User: The target is an Actinomycetes protein containing a calcium/calmodulin-dependent protein kinase II association domain. Where does this antibody Fv sit on it?

Target: MHKLTVRSIALTAGAIAALTACADPISGVAQDDPPSPEQVGELFDTWNETLATGDPEAVADLYAPDAVLLPTVSNEVRTDRAGIVDYFTGFLPSKPSAVIEQSVVNVLDADSAIDTGVYRFTMNKPEGQEVVDARYTFVYEKRDGKWLIVNHHSSEMPES

Starting Fv: VH: QVQLQQPGADLVRPGVSVKLSCKASGYMFTQFDINWVKQRPGQGLEWIGMIDPGNDETRLSQKFKDKATLTVDKSSSTAYMQLSSPTSEDSAVYYCARSYPGSFIFTYWGQGTLVTVSA VL: DIVLTQSPASLTVSLGQRATISCRASKSVYKKDKNYLEWYQQKPGQPPKLLIYRASNLQSGIPARFSGSGSRTDFTLTINPVEADDVATYYCQQSLEEPVTFGGGTKLEIK

Structure prediction before any mutation:
Amino acid sequence: MHKLTVRSIALTAGAIAALTACADPISGVAQDDPPSPEQVGELFDTWNETLATGDPEAVADLYAPDAVLLPTVSNEVRTDRAGIVDYFTGFLPSKPSAVIEQSVVNVLDADSAIDTGVYRFTMNKPEGQEVVDARYTFVYEKRDGKWLIVNHHSSEMPES
Amino acid sequence: QVQLQQPGADLVRPGVSVKLSCKASGYMFTQFDINWVKQRPGQGLEWIGMIDPGNDETRLSQKFKDKATLTVDKSSSTAYMQLSSPTSEDSAVYYCARSYPGSFIFTYWGQGTLVTVSA
Amino acid sequence: DIVLTQSPASLTVSLGQRATISCRASKSVYKKDKNYLEWYQQKPGQPPKLLIYRASNLQSGIPARFSGSGSRTDFTLTINPVEADDVATYYCQQSLEEPVTFGGGTKLEIK
């Protein structure tokens, strides 16, 4: 009688310990290596490839829900998904395609990285093809196993 | 450059499970789904299922739920499909293909692995 | 499951002519202003290659002589003009729902 009651009480504590033992085995931070600079550069390639789909929702899916976009050709800072979708709805009809001119990648830890540099856009406008250089920053963070853009700044070159 | 690399052929004895590989390169492996597609000689294409390498979630066609097991190894950027208890009906070319998450548009394909289940 | 029926099963055309391949879905593949239908080209010994996505969007790197049209259940792949390099089997695919399904294929031959 007493041995069953004592074991049941111990198993109650053991059940809590078992739940505690399972608390963090899924944490990607503890189990994953940091990305290489080459892998971070591949995130840009994904972003550029996604522009070619012409789908603003597909592009916005690369951004975190709380991402901030500071686009080159808009005075409005985009602070939510609707604002980011709105920006790309206006941008993608020009069929933009970018080439990296300069890229400097800083891997901050296993879950965060920054890609900074210069890209050159080729765009198709009603008046003809346009080529624009811009300076950029992409800040990436891994969330739930996926790398997302949490900040993207793009600015004109200060002089032509 | 995005590539999905598969071995060209695998000769399999009946009943002996086989594990097919698909090594991804040129992109961040966790960012896209890996799909598997079967093509028997002289027949069309059959979707087997997909795996999300970011969280290991899988979805399988009902036809294949007891035949195929999909896994990934993130450290080697490699997706795997295991065929259990192969029969002659499993002799086919098996492709891996990449798609955006939640999409079934297959933009990049491996060269396929010809699986031959010997009689 | 959405069944895709391609016609014709086989098509022979002369170089420089127009080839037209039909795909009919057993259920509409239209959702939220998009038609979830793809076209692939497959040459012997090669994997399928994406030509057209969402019924009418030309994949990057595919020649403009390939085009897609149609809506809901009836879709067409057009090759104009046909070139020797186009000898292949063409598949439609629906991307709307699981299980993902493909058409039976249309084999294109020259002359």
């Amino acid at each position: 009688m007493h041995k069953l009651t004592v074991r049941s009480i111990a198993l109650t504590a053991g059940a809590i310990a078992a739940l505690t033992a399972c608390a963090d085995p899924i944490s990607g931070v503890a189990q994953d290596d940091p990305p290489s600079p080459e892998q971070v550069g591949e995130l840009f390639d994904t972003w550029n490839e996604t522009l070619a789909t012409g789908d603003p929702e597909a592009v916005a899916d690369l951004y975190a829900p709380d991402a901030v976009l500071l686009p080159t050709v808009s005075n409005e800072v985009r602070t939510d998904r609707a604002g980011i979708v709105d920006y790309f709805t206006g941008f993608l009809p020009s069929k933009p395609s970018a080439v990296i001119e300069q890229s400097v990648v800083n891997v901050l830890d296993a879950d965060s990285a920054i890609d900074t540099g210069v890209y050159r856009f080729t765009m198709n406008k009603p008046e003809g093809q346009e080529v624009v250089d811009a300076r950029y920053t992409f800040v990436y963070e891994k969330r739930d196993g996926k790398w997302l853009i949490v900040n993207h700044h793009s600015s004109e070159m200060p002089e032509s | 450059q995005v590539q999905l690399q598969q071995p060209g052929a695998d000769l399999v004895r009946p009943g002996v499970s086989v594990k097919l590989s698909c090594k991804a390169s040129g992109y961040m492996f966790t960012q896209f789904d890996i799909n598997w597609v079967k093509q028997r000689p002289g027949q069309g294409l059959e979707w087997i299922g997909m795996i999300d390498p970011g969280n290991d979630e899988t979805r399988l066609s009902q036809k294949f739920k007891d035949k195929a097991t999909l896994t990934v190894d993130k450290s080697s950027s490699t997706a795997y499909m295991q065929l259990s208890s192969p029969t002659s009906e499993d002799s086919a070319v098996y492709y891996c293909a990449r798609s955006y998450p939640g999409s079934f548009i297959f933009t990049y394909w491996g060269q396929g692995t010809l699986v031959t289940v010997s009689a | 499951d959405i069944v895709l029926t391609q016609s014709p099963a086989s098509l022979t055309v002369s170089l420089g002519q127009r080839a037209t391949i039909s795909c009919r879905a057993s259920k509409s593949v239209y959702k939220k202003d998009k038609n979830y239908l793809e076209w692939y080209q497959q040459k012997p010994g090669q994997p399928p290659k994406l030509l057209i996505y969402r019924a009418s969007n030309l994949q990057s790197g595919i020649p403009a002589r390939f085009s897609g049209s149609g809506s809901r259940t009836d879709f067409t792949l057009t090759i104009n003009p046909v070139e020797a390099d186009d000898v292949a089997t063409y598949y439609c695919q629906q991307s709307l729902e699981e299980p993902v399904t493909f058409g039976g294929g249309t084999k294109l031959e020259i002359k």

Reply: It lies along the target's helix from Gln39 to Thr53, reaching Asp55 in a loop and Lys146 and Trp147 on a strand. Every structure and outcome here is a computer prediction, not a measurement. Numbering runs sequentially along each chain. Binder residues are marked heavy or light, and all others are the target's. Each step is compared with the reference, the best design so far.

User: What do heavy M28S, S103R and T107D do? Heavy Met28 rests against Gln39, Leu43 and Trp147, heavy Ser103 has no steady partner, and heavy Thr107 grazes Glu49.

Reply: Predicted binding is much weaker, and no reliable pose emerges. Serine may be too small to cover that largely hydrophobic patch, though the two new charges could also matter.

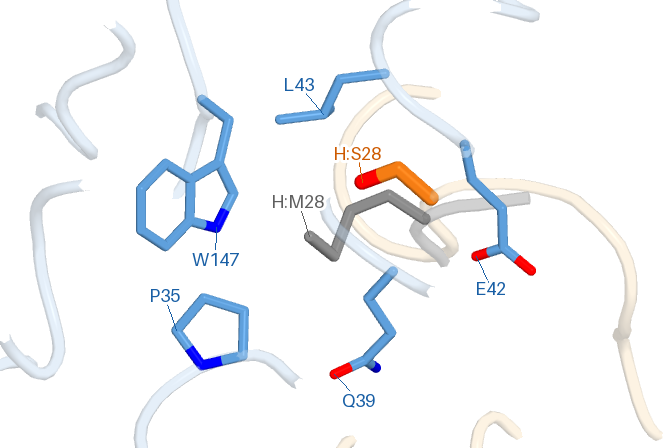
Heavy M28S overlaid on the reference pose near Gln39, Leu43 and Trp147, with the old side chain gray, the new orange and the target blue. The close-ups each come from a single predicted structure, whose polar contacts are dashed; some don't hold up in repeat predictions, and the text doesn't count them.

User: And heavy F32T and Y108L with light Y53F? Heavy Phe32 leans on Thr46, heavy Tyr108 brushes Glu49, and light Tyr53 hydrogen-bonds to Thr53's backbone.

Reply: These weaken predicted binding. Heavy Thr32 hardly reaches Thr46, heavy Leu108 has no steady contact, and light Phe53 lies against Ala52 and Thr53 without the hydrogen bond. Heavy Tyr100 also shifts from Thr50 to Glu49, so the fit along the helix probably loosens.

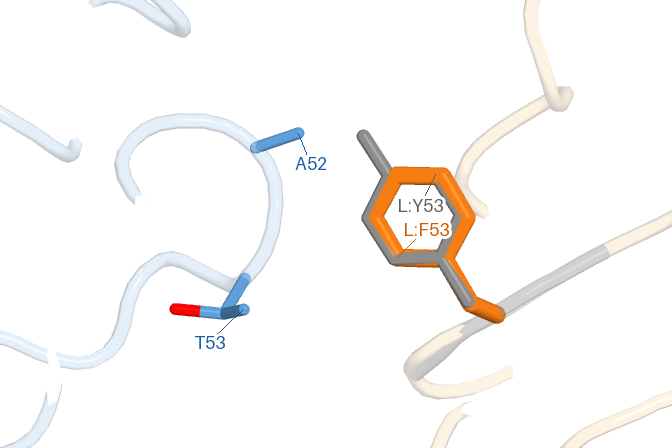
Light Y53F beside Ala52 and Thr53, overlaid in the new pose.

User: What about heavy T30Y, R98Y and Y100N? Heavy Thr30's backbone bonds to Lys146, heavy Arg98 forms a salt bridge with Glu49, and heavy Tyr100 hydrogen-bonds to Thr50.

Reply: The prediction is far weaker binding, with no dependable placement. Losing the charge that pairs with Glu49 is one plausible cause.

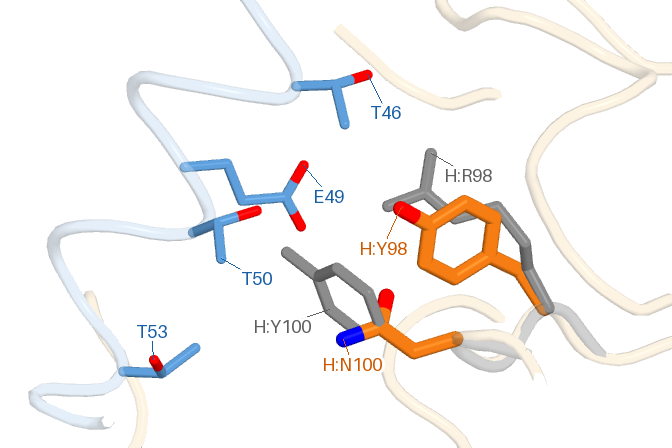
Heavy Y100N and R98Y overlaid on the reference pose near Glu49 and Thr50.

User: How about heavy Y27T and D52E with light R54Y? Heavy Tyr27 skims Glu42, while heavy Asp52 and light Arg54 form salt bridges with Lys146 and Asp55, respectively.

Reply: Predicted binding weakens sharply, and the pose is uncertain. Tyrosine cannot replace arginine's charge beside Asp55, which may contribute.

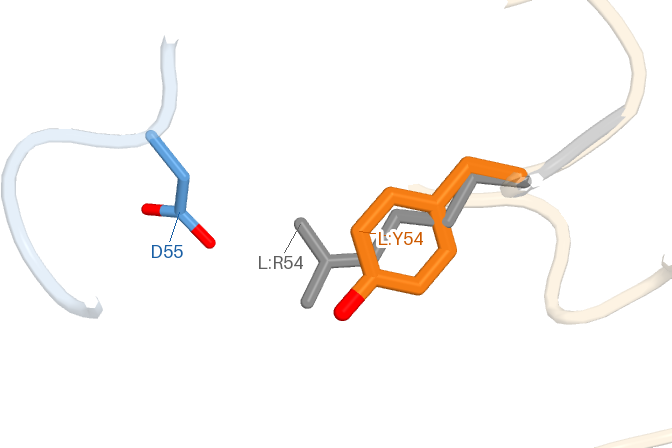
Light R54Y overlaid on the reference pose near Asp55.

User: What happens with heavy Q31F, F32H and R98H? Heavy Gln31 contacts Leu43 and bonds to Trp147's backbone; the other two meet Thr46 and Glu49.

Reply: Binding is predicted to be much weaker, without a trustworthy pose. Phenylalanine cannot make glutamine's hydrogen bond, and mostly neutral histidine is probably a poor partner for Glu49.

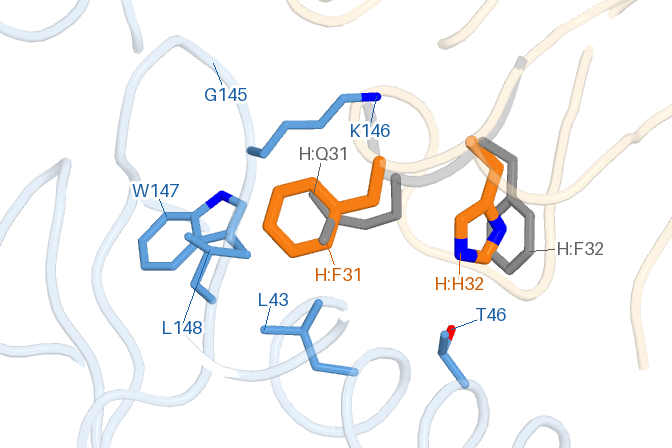
Heavy Q31F and F32H overlaid on the reference pose near Leu43, Thr46 and Trp147.

User: And heavy T30I and Y100I with light Y53K? The old residues hydrogen-bond to Lys146, Thr50 and Thr53, respectively.

Reply: Computed binding is far weaker. With no clear pose the cause stays open, though removing two aromatic rings from the helix may be costly.

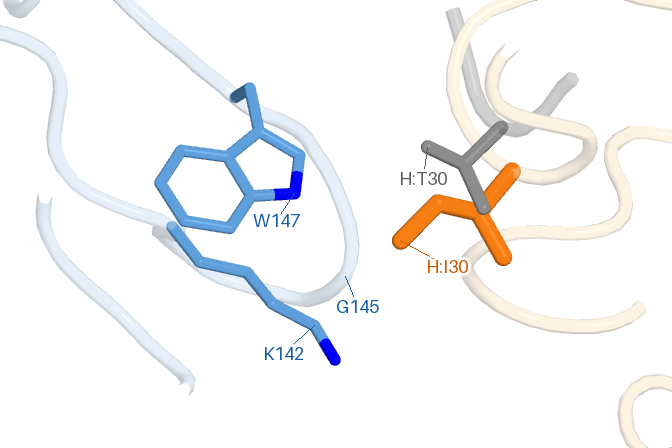
Heavy T30I near Lys142, Gly145 and Trp147.

User: What of heavy Y27N, T30H and Q31N? In order, the old residues graze Glu42, bond to Lys146, and contact Leu43 and Trp147.

Reply: Predicted binding is about the same, so the start remains the reference. The Fv sits differently: heavy Asn27 bonds to Asp33's backbone and Trp147, heavy His30 meets Gly145 and Lys146, and heavy Asn31 keeps the bond to Trp147's backbone. The new contacts may simply offset those given up.

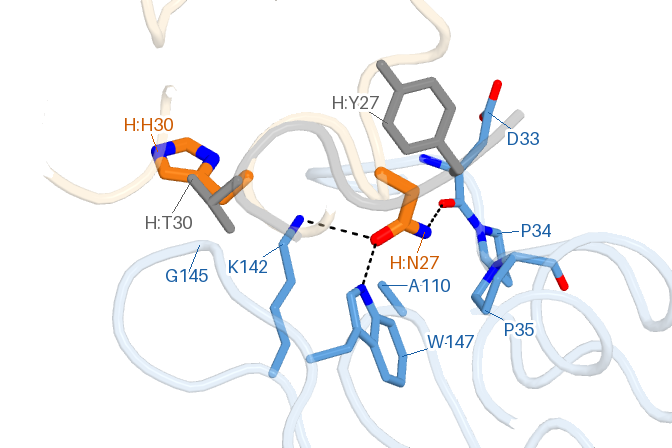
Heavy Y27N and T30H near Asp33, Gly145 and Trp147, overlaid in the new pose.

User: What do heavy F32L and Y100L with light K34F do? The heavy rings rest on Thr46 and Thr50, and light Lys34 forms a salt bridge with Asp55.

Reply: Predicted binding is stronger, and all three swaps enter the reference. Heavy Leu32 holds Thr46, heavy Leu100 covers Glu49 and Thr50, and light Phe34 lies over Gly54 and Asp55. Light Arg54 gains a bond to Thr53's backbone. Nonpolar packing seems to outweigh the lost polar contacts, but no single swap can be credited.

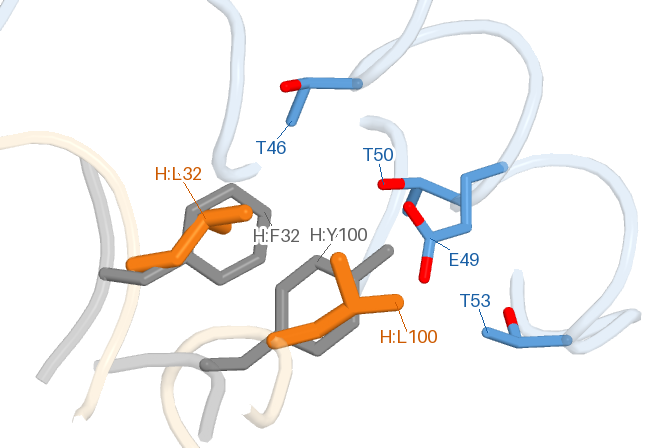
Heavy Y100L and F32L beside Thr46, Glu49 and Thr50.

User: How about heavy G26N, M28F and D52E? Heavy Gly26 brushes Glu42, heavy Met28 covers Gln39, Leu43 and Trp147, and heavy Asp52 pairs with Lys146.

Reply: There is little change in predicted binding, and the reference stays. Heavy Asn26 still only brushes Glu42, heavy Phe28 adds Pro35, and heavy Glu52 keeps the salt bridge. Hydrogen bonds lost at heavy Thr30 and light Arg54 may cancel any gain.

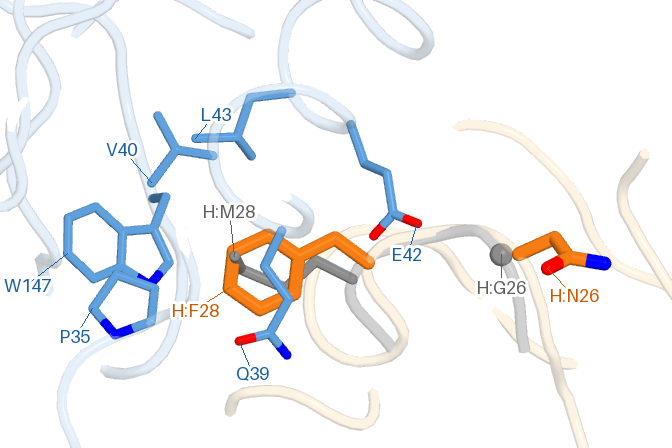
Heavy M28F and G26N near Pro35, Glu42, Leu43 and Trp147.

User: And heavy G26Y and G54Y with light N57S? All make glancing contacts: heavy Gly26 with Glu42, heavy Gly54 with Asp144 through Lys146, and light Asn57 with Lys95.

Reply: Modelled binding comes out much weaker. Heavy Tyr54 bonds to Asp144's backbone and presses on Gly145 and Lys146, while heavy Tyr26 adds nothing. Light Ser57 loses Lys95, light Phe34 loses Asp55, and heavy Thr30 loses its bond to Lys146. These changes do not readily explain so large a drop.

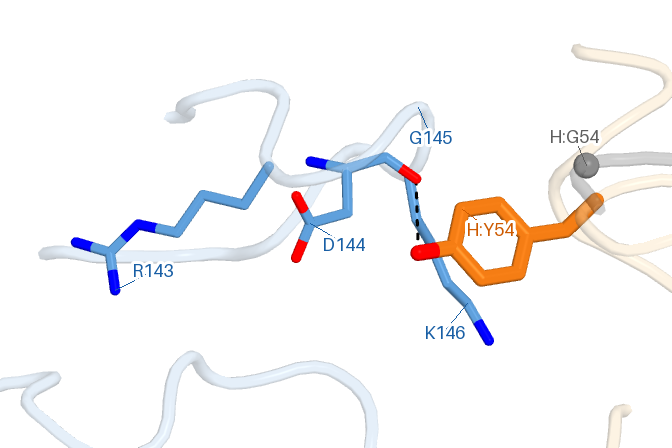
Heavy G54Y beside Asp144, Gly145 and Lys146.

User: What about heavy S99N and P101A with light E98L? None of the old residues touches the target steadily.

Reply: Together they strengthen predicted binding and are carried into the reference. Heavy Ala101 settles on Thr50, heavy Asn99 grazes Glu49, and heavy Leu100 reaches Thr53, although heavy Thr30 loses its backbone bond. Light Leu98 has no steady contact. Removing proline may let the loop fit the helix better, but that swap is never tested alone.

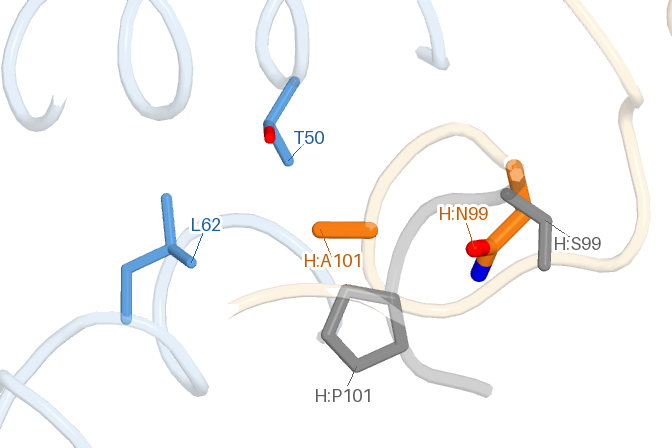
Heavy P101A and S99N near Thr50 and Leu62, overlaid in the new pose.

User: What happens with heavy N99K plus light F34W and R54T? Heavy Asn99 skims Glu49, light Phe34 covers Gly54 and Asp55, and light Arg54 bonds to Thr53's backbone.

Reply: Weaker binding is predicted. Heavy Lys99 and light Thr54 lack steady partners, and light Trp34 keeps only Gly54, suggesting a poorer hold on the helix's end.

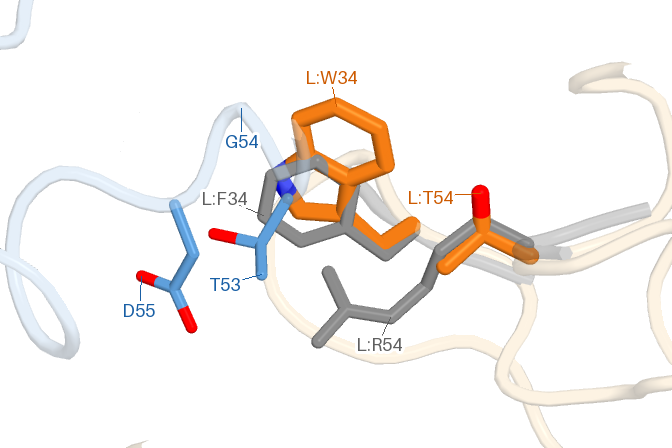
Light F34W and R54T near Thr53, Gly54 and Asp55.

User: And heavy Y27G, R98P and G102N? Heavy Arg98 pairs with Glu49, while heavy Tyr27 and heavy Gly102 just reach Glu42 and Ala58.

Reply: Predicted binding becomes far weaker, leaving no credible pose. Proline removes the charge and may distort the loop, though the other swaps could share the blame.

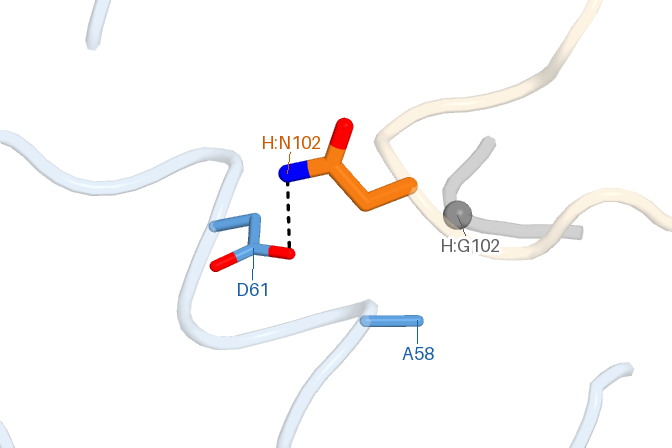
Heavy G102N near Ala58 and Asp61.

User: How about heavy Y27W and G54P with light F34Y? Heavy Tyr27 grazes Glu42, heavy Gly54 skirts Asp144 through Lys146, and light Phe34 rests on Gly54 and Asp55.

Reply: Predicted binding holds roughly level, so the reference stands. Heavy Trp27 brushes Glu42 and Thr46, heavy Pro54 meets Gly145 and Lys146, and light Tyr34 bonds to the target's Gly54 backbone but leaves Asp55. The gains and losses appear to balance.

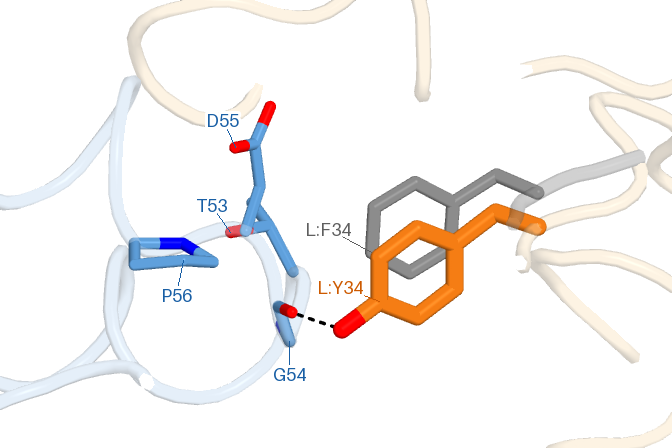
Light F34Y beside the target's Gly54 and Asp55.

User: Which design is best overall, and what does this target want?

Reply: The best carries heavy F32L, S99N, Y100L and P101A with light K34F and E98L. Its predicted binding is much stronger than the start's, and its interface is modelled with confidence.

Its sequence: VH: QVQLQQPGADLVRPGVSVKLSCKASGYMFTQLDINWVKQRPGQGLEWIGMIDPGNDETRLSQKFKDKATLTVDKSSSTAYMQLSSPTSEDSAVYYCARNLAGSFIFTYWGQGTLVTVSA VL: DIVLTQSPASLTVSLGQRATISCRASKSVYKKDFNYLEWYQQKPGQPPKLLIYRASNLQSGIPARFSGSGSRTDFTLTINPVEADDVATYYCQQSLELPVTFGGGTKLEIK

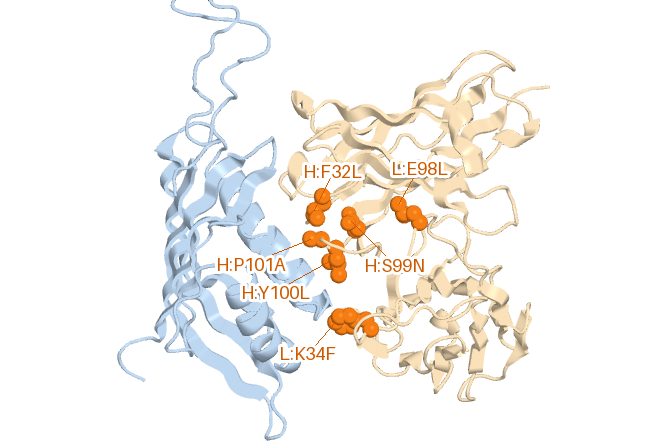
The final complex, with the target pale blue, the binder pale orange and side chains changed from the start as orange spheres.

The predictions favor compact nonpolar side chains along the helix: heavy Leu32 on Thr46, heavy Leu100 on Glu49 and Thr53, and heavy Ala101 on Thr50. Near Trp147, they favor a sizeable hydrophobic residue at heavy 28, methionine or phenylalanine, and an amide at heavy 31 to bond with the target's backbone. They retain two charge pairs, heavy Arg98 with Glu49 and an acid at heavy 52 with Lys146. At the helix's end, they favor phenylalanine or tyrosine at light 34, with light Tyr53 and light Arg54 bonding to the backbone of Ala52 and Thr53. Light Asn57 adds a hydrogen bond to Lys95.

Because the swaps come in groups, the warnings are tentative. The predictions argue against replacing heavy Arg98, light Tyr53 or light Arg54, shrinking heavy Met28 to serine, or putting tyrosines at heavy 26 and 54 together.